# Antibody mutations against TSP-13

The target is TSP-13 from Cotesia, possibly a single domain of it: MKLNVLIFGLMTICVIYTSAYNKSCAKLGEICKDEADCCNKFDGCFLSVKEHVSRCQGDGLLDSSCRHPIECSRILGGTCKNGICNCKSDHRRYNRHRCKPRHLKPWAKWHDE

The starting antibody Fv, numbered sequentially along each chain: VH: QVQLVQSGAELKKPGSSVKVSCKASGYIFILYRINWVKQAPGQGLEWIGRINPYSDITHYNQDFKDKATLTVDKSTNTAYMELSSLRSEDTAVYYCARGGLHYFSDWGQGTLVTVSS VL: DIQMTQSPSTLSASVGDRVTITCKASENLGYVVSWYQQKPGKAPKLLIYGTDILETGVPSRFSGSGSGTDFTLTISSLQPDDFATYYCGQYLNGSGTFGQGTKVEVK

Structure prediction before any mutation:
């Protein structure tokens, strides 16, 4: 970015300089140009054809970003917790797309395996 | 049905360049990245880079930043990889692959590029 | 750059054997690992993604496991069609890396 724009306005200069110097990763739902722009390394940069821009979104599996439990419905026993797809409180992690109920012993067979 | 069909084998002299094509069909081209992968004779797979066909934004493996140039033609659903300043170590089969979010879901048949003096 | 280290490099096996191939990543990948099969003169074929999810049409004798940095591909009962080279891979943040490959050959 060239700094010659700084001579045309304090607000413009501040915004441009702050953006260039303090550029942060794109959070869930924010515009991205590439997957590397997304803060969560498990998120993708998906094109919204209607909007003509791409945005960071989770893939619906454990550790990806979410806002609502439905976004984690690809996980058996999953939910959205603190902005991350995670297991429901009565479940524990088994693999990326499954959570086992806590009442099952580690050696017990889980039906949908 | 997803298909990636690559251009035919190339025999090149050192110092020249080559442009390999990868024609996509069976899906919406602009929604998926196209990746390129090198496999030297008897060797493993090495990721070269990717291109977003919607935005033309590329990302390269550091080892290939000065070797490969990735482009697309949206009107023909075709991705291209150009290799410059060819050397003998560039002799390999080159694959294009459609990227899923975290994996390479569909692969072209490969293009052999042979560089011999 | 994420490094992926496979072992063994070559594995001799007979039809019916249980085959295990391991892959170690230089950093935590969570569950984001894929496995590919390649036969001579052919393109790689995706077998498994997300550590343990079989791609459509892949036989159930193939399975994957692991998390973090250590991942395993298992063939429960090796078939003649399974003699091939296998690669683990990651494609995290749109940047890809492969293991060096494991050749499974006839004993």
């Amino acid at each position: 970015m060239k700094l010659n724009v700084l001579i045309f306005g304090l607000m413009t200069i501040c915004v441009i300089y702050t953006s260039a110097y303090n550029k942060s990763c794109a959070k869930l739902g924010e515009i991205c140009k590439d997957e590397a722009d997304c803060c969560n390394k498990f998120d993708g940069c998906f094109l919204s054809v209607k909007e003509h821009v791409s945005r960071c979104q989770g893939d619906g599996l454990l550790d990806s970003s979410c806002r609502h439990p439905i976004e984690c419905s690809r996980i058996l026993g999953g939910t959205c917790k603190n902005g991350i797809c995670n297991c429901k409180s009565d479940h524990r992690r088994y693999n990326r797309h499954r959570c086992k109920p806590r009442h099952l012993k580690p050696w017990a067979k889980w039906h949908d395996e | 049905q997803v298909q990636l069909v690559q251009s035919g084998a190339e025999l090149k002299k050192p110092g020249s360049s080559v442009k390999v094509s990868c024609k996509a069909s069976g899906y919406i081209f602009i929604l998926y990245r196209i990746n390129w992968v090198k496999q030297a004779p008897g060797q493993g797979l090495e990721w070269i880079g990717r291109i977003n066909p919607y935005s033309d934004i590329t990302h390269y493996n550091q080892d290939f930043k000065d070797k490969a140039t990735l482009t697309v033609d949206k009107s023909t659903n075709t991705a291209y990889m150009e290799l410059s300043s060819l050397r003998s170590e560039d002799t390999a089969v080159y694959y294009c692959a459609r990227g899923g979010l975290h994996y390479f879901s569909d692969w072209g048949q490969g293009t052999l590029v042979t560089v011999s003096s | 750059d994420i490094q992926m280290t496979q072992s063994p490099s070559t594995l001799s096996a007979s039809v019916g054997d249980r085959v295990t191939i391991t892959c170690k990543a230089s950093e935590n990948l969570g569950y984001v690992v894929s496995w590919y099969q390649q036969k001579p003169g052919k393109a790689p074929k995706l077998l498994i993604y997300g550590t343990d999810i079989l791609e459509t049409g892949v036989p159930s004798r193939f399975s994957g496991s692991g998390s973090g940095t250590d991942f395993t591909l298992t063939i429960s009962s090796l078939q003649p069609d399974d003699f091939a080279t296998y690669y683990c891979g990651q494609y995290l943040n749109g940047s890809g890396t492969f293991g060096q490959g494991t050749k499974v050959e006839v004993k």

All structures and effects on binding described here come from computation, and none has been measured.

## VL L92W

What happens when L92 in CDR-L3 becomes tryptophan?

Computed binding probably goes down. In the parent, the leucine rests against target loop residues K41 and F42. The variant has no reliably modelled binding position, so its contacts are unknown. The bulky indole may be too large for this spot. The starting design remains the parent.

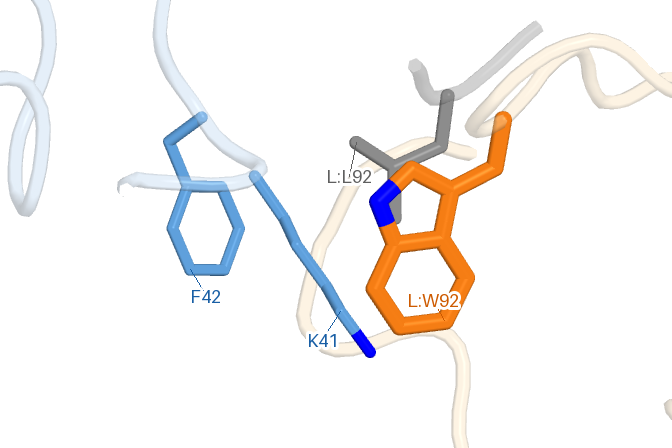
VL L92W beside target K41 and F42, with the old side chain in gray, the new one in orange and target residues in blue. These views use one predicted model apiece and draw its polar contacts as dashes; a bond that most other predictions lack is treated as absent in the text.

## VH L31D

How does aspartate fare in place of L31 in CDR-H1?

The variant is expected to be a weaker binder. The parent's leucine lies against L47 on a target strand, a pairing of two nonpolar side chains. The mutated complex cannot be modelled with confidence, but a likely explanation is that aspartate gives up this hydrophobic contact and brings a charge that is costly to shield from water. L31 stays.

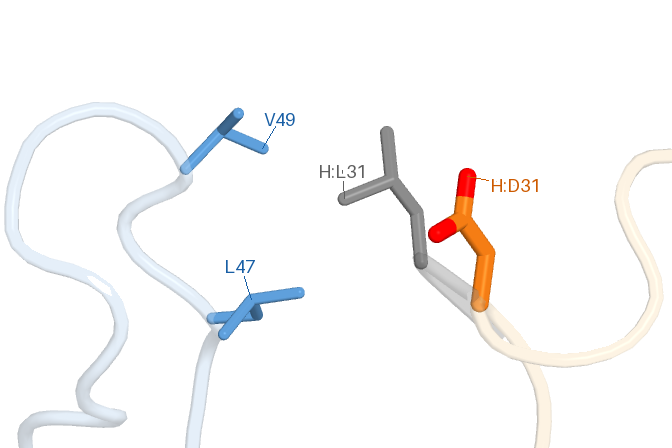
VH L31D with target L47 and V49.

## VH I57M

What does methionine do at position 57 of CDR-H2?

Predicted affinity is about the same. Isoleucine packs against target K33, and so does methionine. Lysine has a long hydrocarbon stem below its charged tip, and either nonpolar side chain can plausibly lean on it. The mutation is not carried forward.

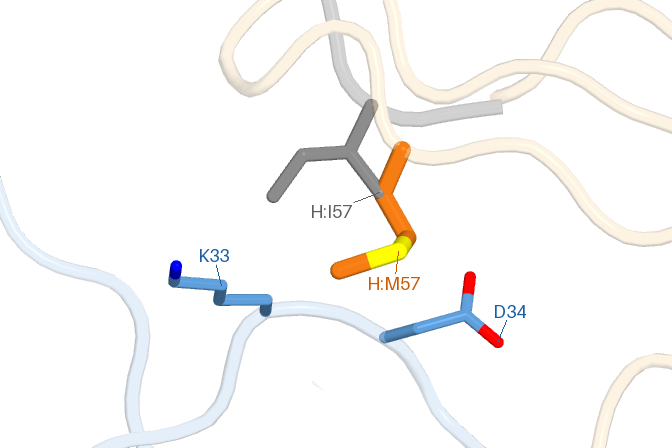
VH I57M with target K33 and D34.

## VL I53D

What is the effect of exchanging I53 in CDR-L2 for aspartate?

This mutation is expected to help. Isoleucine only grazes target H97, whereas aspartate forms a hydrogen bond with it. A carboxylate is a good partner for a histidine ring, and the gain probably comes from turning a marginal contact into a specific polar one. The I53D variant becomes the parent.

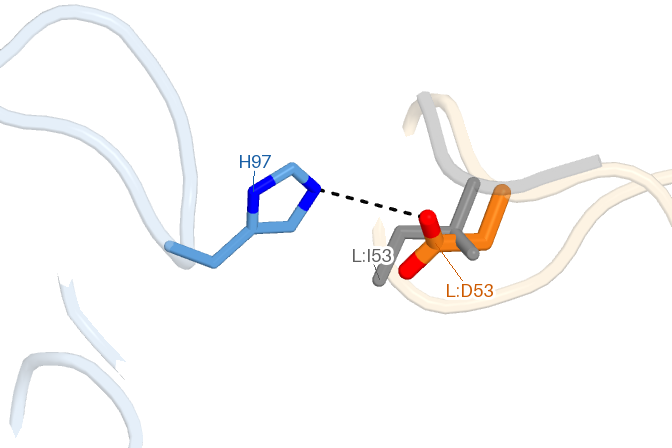
VL I53D with target H97.

## VH R33Y

How does the design respond to tyrosine at R33 in CDR-H1?

Computed binding goes down sharply. The arginine packs against target E35, forms a salt bridge with it and hydrogen-bonds to the backbone of target C45. No dependable arrangement of the complex emerges with tyrosine. A neutral ring cannot make the salt bridge, and it is unlikely to match arginine's ability to reach both partners at once. The parent keeps R33.

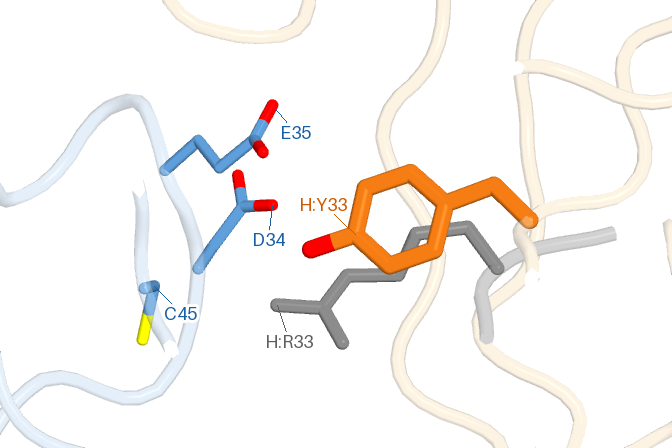
VH R33Y with target D34, E35 and C45.

## VL D52T

What follows when D52 in CDR-L2 is changed to threonine?

The change is predicted to be tolerated, with no real gain or loss. Aspartate packs against target N95 and hydrogen-bonds to it, and threonine does both as well. Since asparagine is neutral, a small hydrogen-bonding side chain seems to be enough here, with or without a charge. The parent is unchanged.

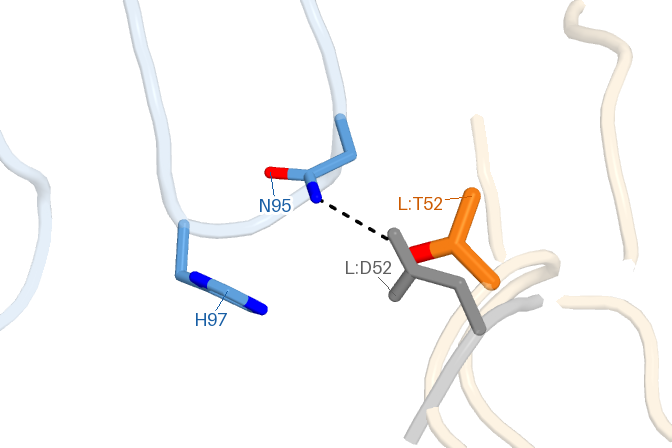
VL D52T with target N95 and H97.

## VH H102W

How does tryptophan compare with H102 in CDR-H3?

The variant is expected to be a much weaker binder. Histidine sits against target F42 and also hydrogen-bonds to that residue's backbone. With tryptophan, the antibody's placement on the target is uncertain. The larger double ring may be unable to pack here while keeping its NH aimed at the backbone. H102 is retained.

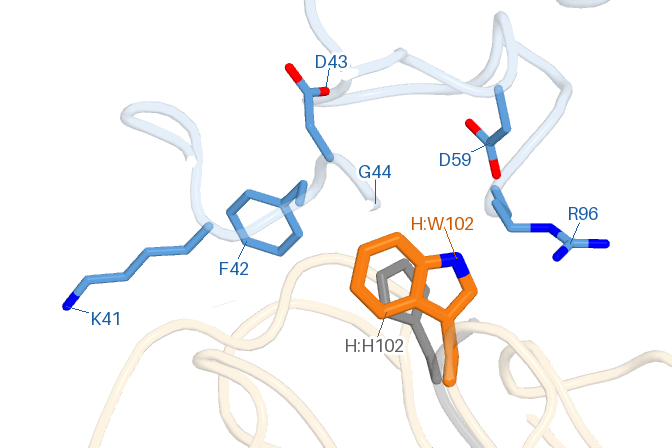
VH H102W with target K41, F42, D43, G44, D59 and R96.

## VL L29P

What does proline do in place of L29 in CDR-L1?

Predicted affinity is lower. Both leucine and proline make only glancing contact with target F42, but next door, VL N28 loses its backbone hydrogen bond to target K41. Proline restricts backbone geometry and may shift this stretch of the loop, which suggests that a residue can matter by positioning its neighbor. The mutation is dropped.

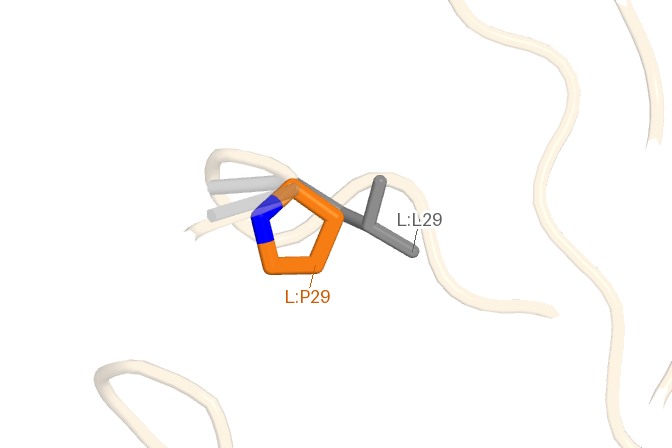
VL L29P, with no target residue close enough to be drawn.

## VH H102Y

What happens when H102 in CDR-H3 becomes tyrosine?

This mutation is predicted to be severely damaging. As with tryptophan, there is no trustworthy model of the complex to compare with histidine's packing and backbone hydrogen bond at target F42. Tyrosine carries its polar group farther out than histidine does. Together, the two variants suggest that an aromatic ring is not enough, and that size and hydrogen-bond geometry matter. The parent keeps histidine.

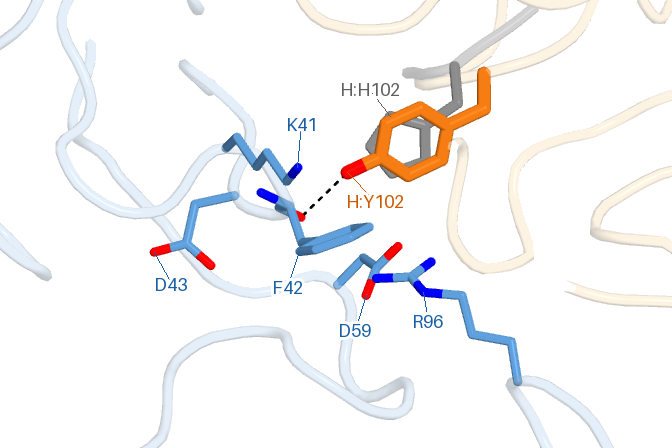
VH H102Y with target K41, F42, D43, D59 and R96.

## VL Y31N

What is the effect of asparagine at Y31 in CDR-L1?

The mutation is expected to hurt. Tyrosine lies against target N95 and R96, while the shorter asparagine reaches only R96. A broad ring can cover neighboring residues at once, and the loss of that coverage is the likely cost. Y31 stays in the parent.

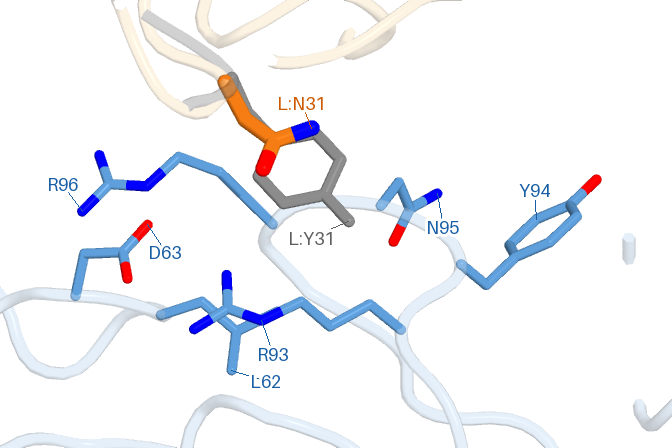
VL Y31N with target L62, D63, R93, Y94, N95 and R96.

## VL L92T

How does threonine fare at L92 in CDR-L3?

Computed binding hardly moves. Leucine packs against target K41 and F42, whereas the smaller threonine only brushes them. This suggests that close packing at this position adds little, and that the probable loss with tryptophan reflects a poor fit more than the absence of leucine. The variant is not adopted.

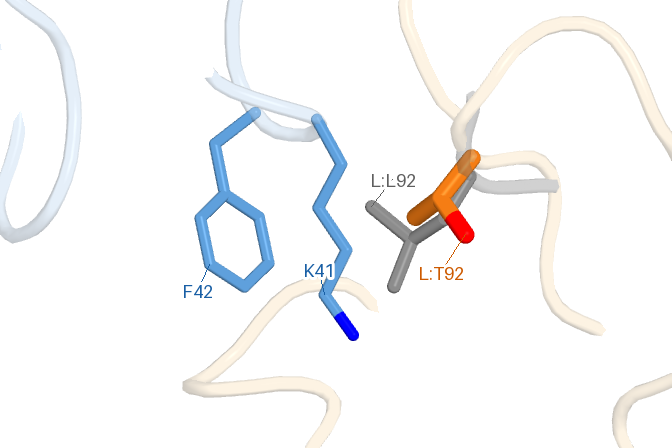
VL L92T with target K41 and F42.

## VH I57F

What comes of putting phenylalanine at I57 in CDR-H2?

The variant is expected to be a stronger binder. Isoleucine contacts target K33 alone, while phenylalanine lies against both K33 and D34. Elsewhere, VL N93 gains a backbone-to-backbone hydrogen bond with target K41. Methionine reached only K33 and made no difference, so the ring's wider coverage is a plausible source of the gain, perhaps helped by the distant bond. I57F joins I53D in the parent.

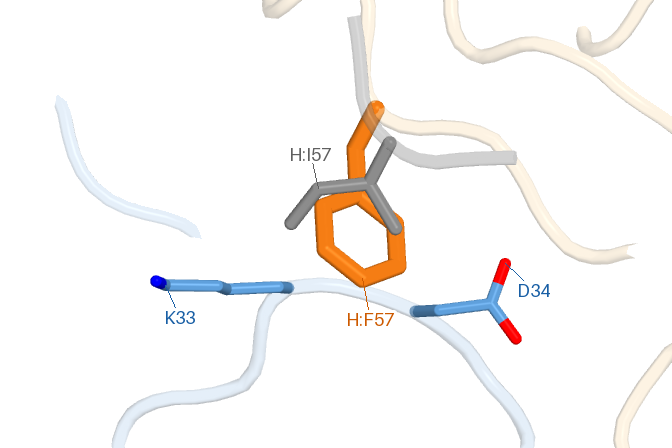
VH I57F with target K33 and D34.

## VL Y31F

How does the design respond when Y31 in CDR-L1 becomes phenylalanine?

Predicted affinity is higher. In the current parent, tyrosine packs against target R93, Y94, N95 and R96. Phenylalanine keeps all of these and adds target L62, and VH R50 gains packing against target E35. Removing the hydroxyl leaves a nonpolar ring tip that probably suits the leucine better. Taken with the asparagine variant, this points to the ring as the useful part of tyrosine. Y31F is carried forward.

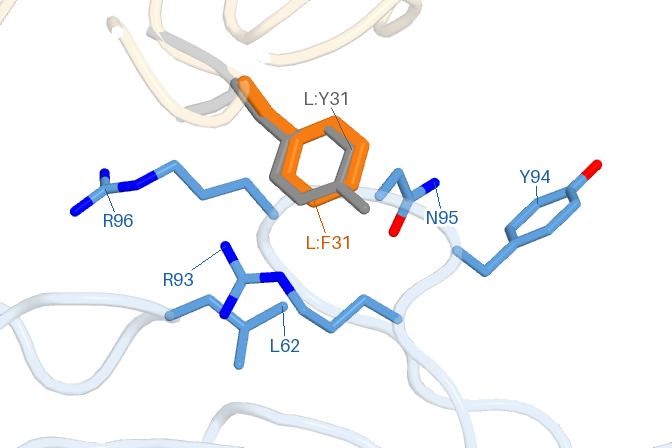
VL Y31F with target L62, R93, Y94, N95 and R96.

## VL V32Q

What does glutamine do in place of V32 in CDR-L1?

The mutation is predicted to be advantageous. Valine touches target F42 and R96, and glutamine keeps only F42, so its own contacts do not explain the result. Around it, VL framework residue Y49 now packs against target R96 and VL D53 forms a salt bridge with R96, while VL N93 loses a hydrogen bond to the backbone of target N40. The benefit may be indirect, with the target's arginine settling among better partners. This variant becomes the parent.

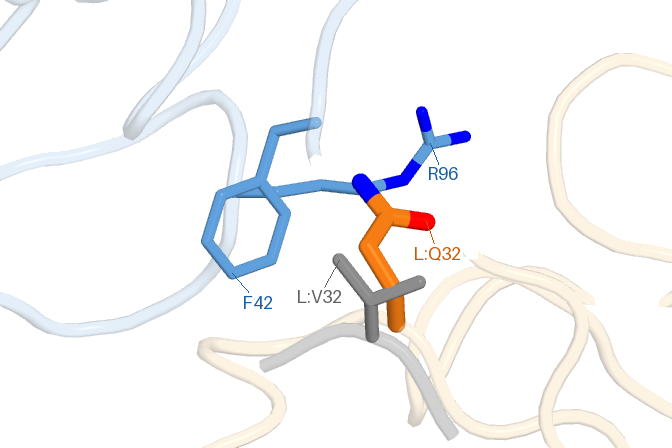
VL V32Q with target F42 and R96.

## VH H102R

What is the result of arginine at H102 in CDR-H3?

Computed binding goes down steeply. Arginine nevertheless keeps both the packing on target F42 and the hydrogen bond to its backbone. VH L101 gains contact with target E35 and G44, while VL N93 loses its backbone-to-backbone hydrogen bond with target A36. These shifts do not readily account for so large a drop. Tryptophan, tyrosine and arginine are all larger than histidine, so the site may need its compact shape. H102 remains.

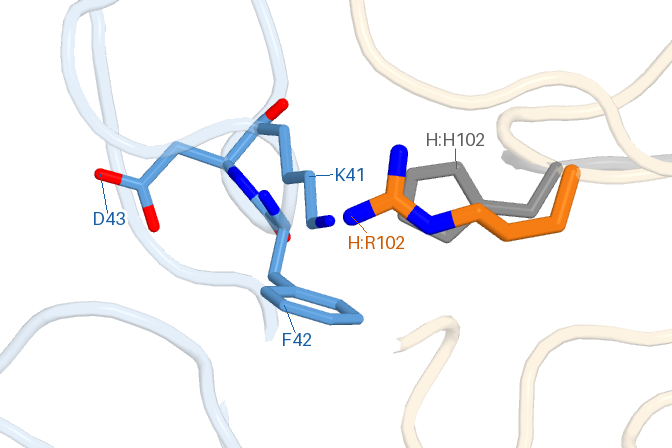
VH H102R with target K41, F42 and D43.

## VL L92I

How does isoleucine compare with L92 in CDR-L3?

The variant is expected to be a weaker binder. Isoleucine packs against target K41 and F42 just as leucine does. However, neighboring VL N93 loses both its packing on target E35 and its hydrogen bond to that residue's backbone, and VL Y49 loses contact with target R96. Branching near the backbone cannot be the whole reason, since threonine shares that feature and made no difference in an earlier parent. Isoleucine's particular shape may nudge the loop out of place. Leucine is kept.

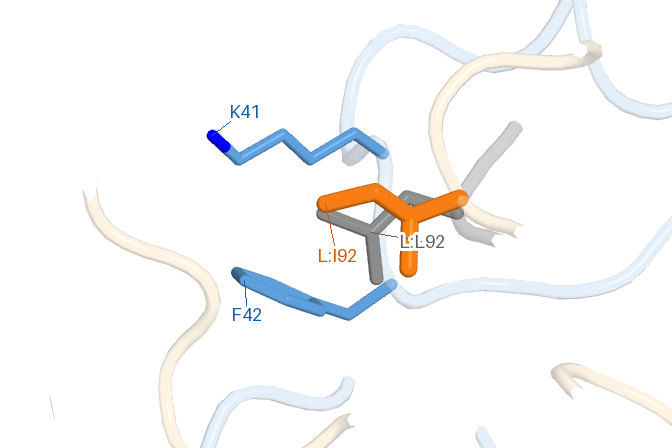
VL L92I with target K41 and F42.

## VL N93F

What happens when N93 in CDR-L3 becomes phenylalanine?

Predicted affinity is far lower. The asparagine hydrogen-bonds to the backbone of target E35 and C38 and packs against target E35, A36 and K41, while its own backbone bonds to those of A36 and K41. Phenylalanine retains only the packing on K41. Its ring cannot replace the amide's hydrogen bonds, and its bulk probably pushes the two backbones apart as well. The parent stands.

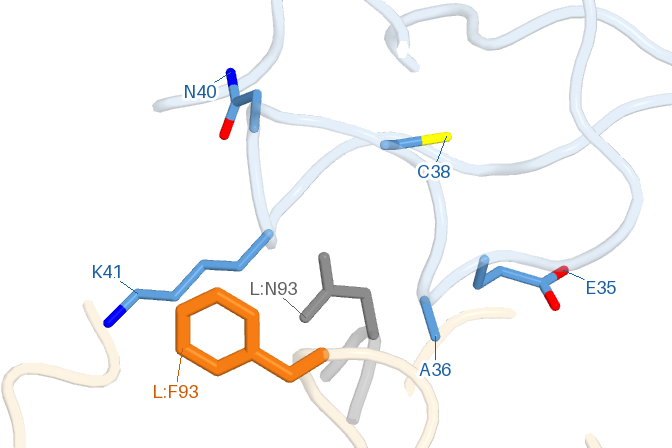
VL N93F with target E35, A36, C38, N40 and K41.

## The resulting design

The best design carries VH I57F with VL Y31F, V32Q and I53D. Its interface is modelled with confidence, and its predicted affinity is far higher than that of the starting antibody.

Its sequences are: VH: QVQLVQSGAELKKPGSSVKVSCKASGYIFILYRINWVKQAPGQGLEWIGRINPYSDFTHYNQDFKDKATLTVDKSTNTAYMELSSLRSEDTAVYYCARGGLHYFSDWGQGTLVTVSS VL: DIQMTQSPSTLSASVGDRVTITCKASENLGFQVSWYQQKPGKAPKLLIYGTDDLETGVPSRFSGSGSGTDFTLTISSLQPDDFATYYCGQYLNGSGTFGQGTKVEVK

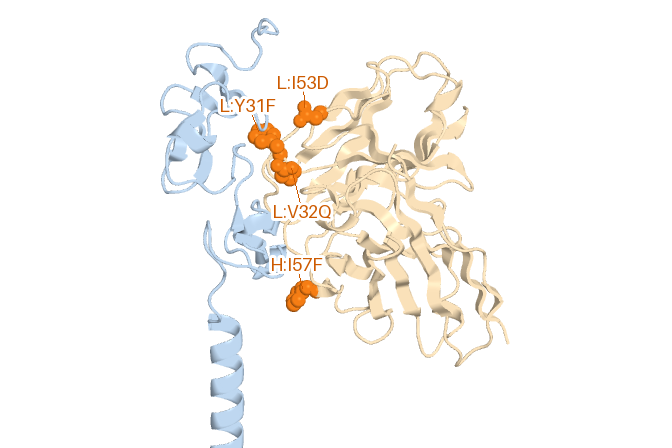
The whole final complex, with the target in pale blue, the antibody in pale orange and the side chains that differ from the start as orange spheres.

## What TSP-13 wants from a binder

The predictions favor keeping the residues that bond to the target's backbone. VH R33 supplies a positive charge for target E35 while reaching the backbone of C45. VH H102 offers a compact, hydrogen-bonding ring at target F42, and VL N93 fits a small amide against the target backbone at E35 and C38. Every replacement tried at these positions carries a large computed penalty.

Around them, the models favor phenylalanine at VH 57, across target K33 and D34, and at VL 31, against target L62 and R93 through R96. They prefer aspartate at VL 53, paired with target H97 and R96, and glutamine at VL 32, apparently for its effect on nearby contacts. Target L47 suits a nonpolar partner at VH 31. There is some freedom at VL 52, where aspartate or threonine bonds to target N95, and at VL 92, where leucine or threonine serves.

The predictions argue against larger side chains at VH 102, aromatic rings at VH 33 or VL 93, aspartate at VH 31, asparagine at VL 31 and proline at VL 29. At VL 92 they disfavor isoleucine and probably tryptophan.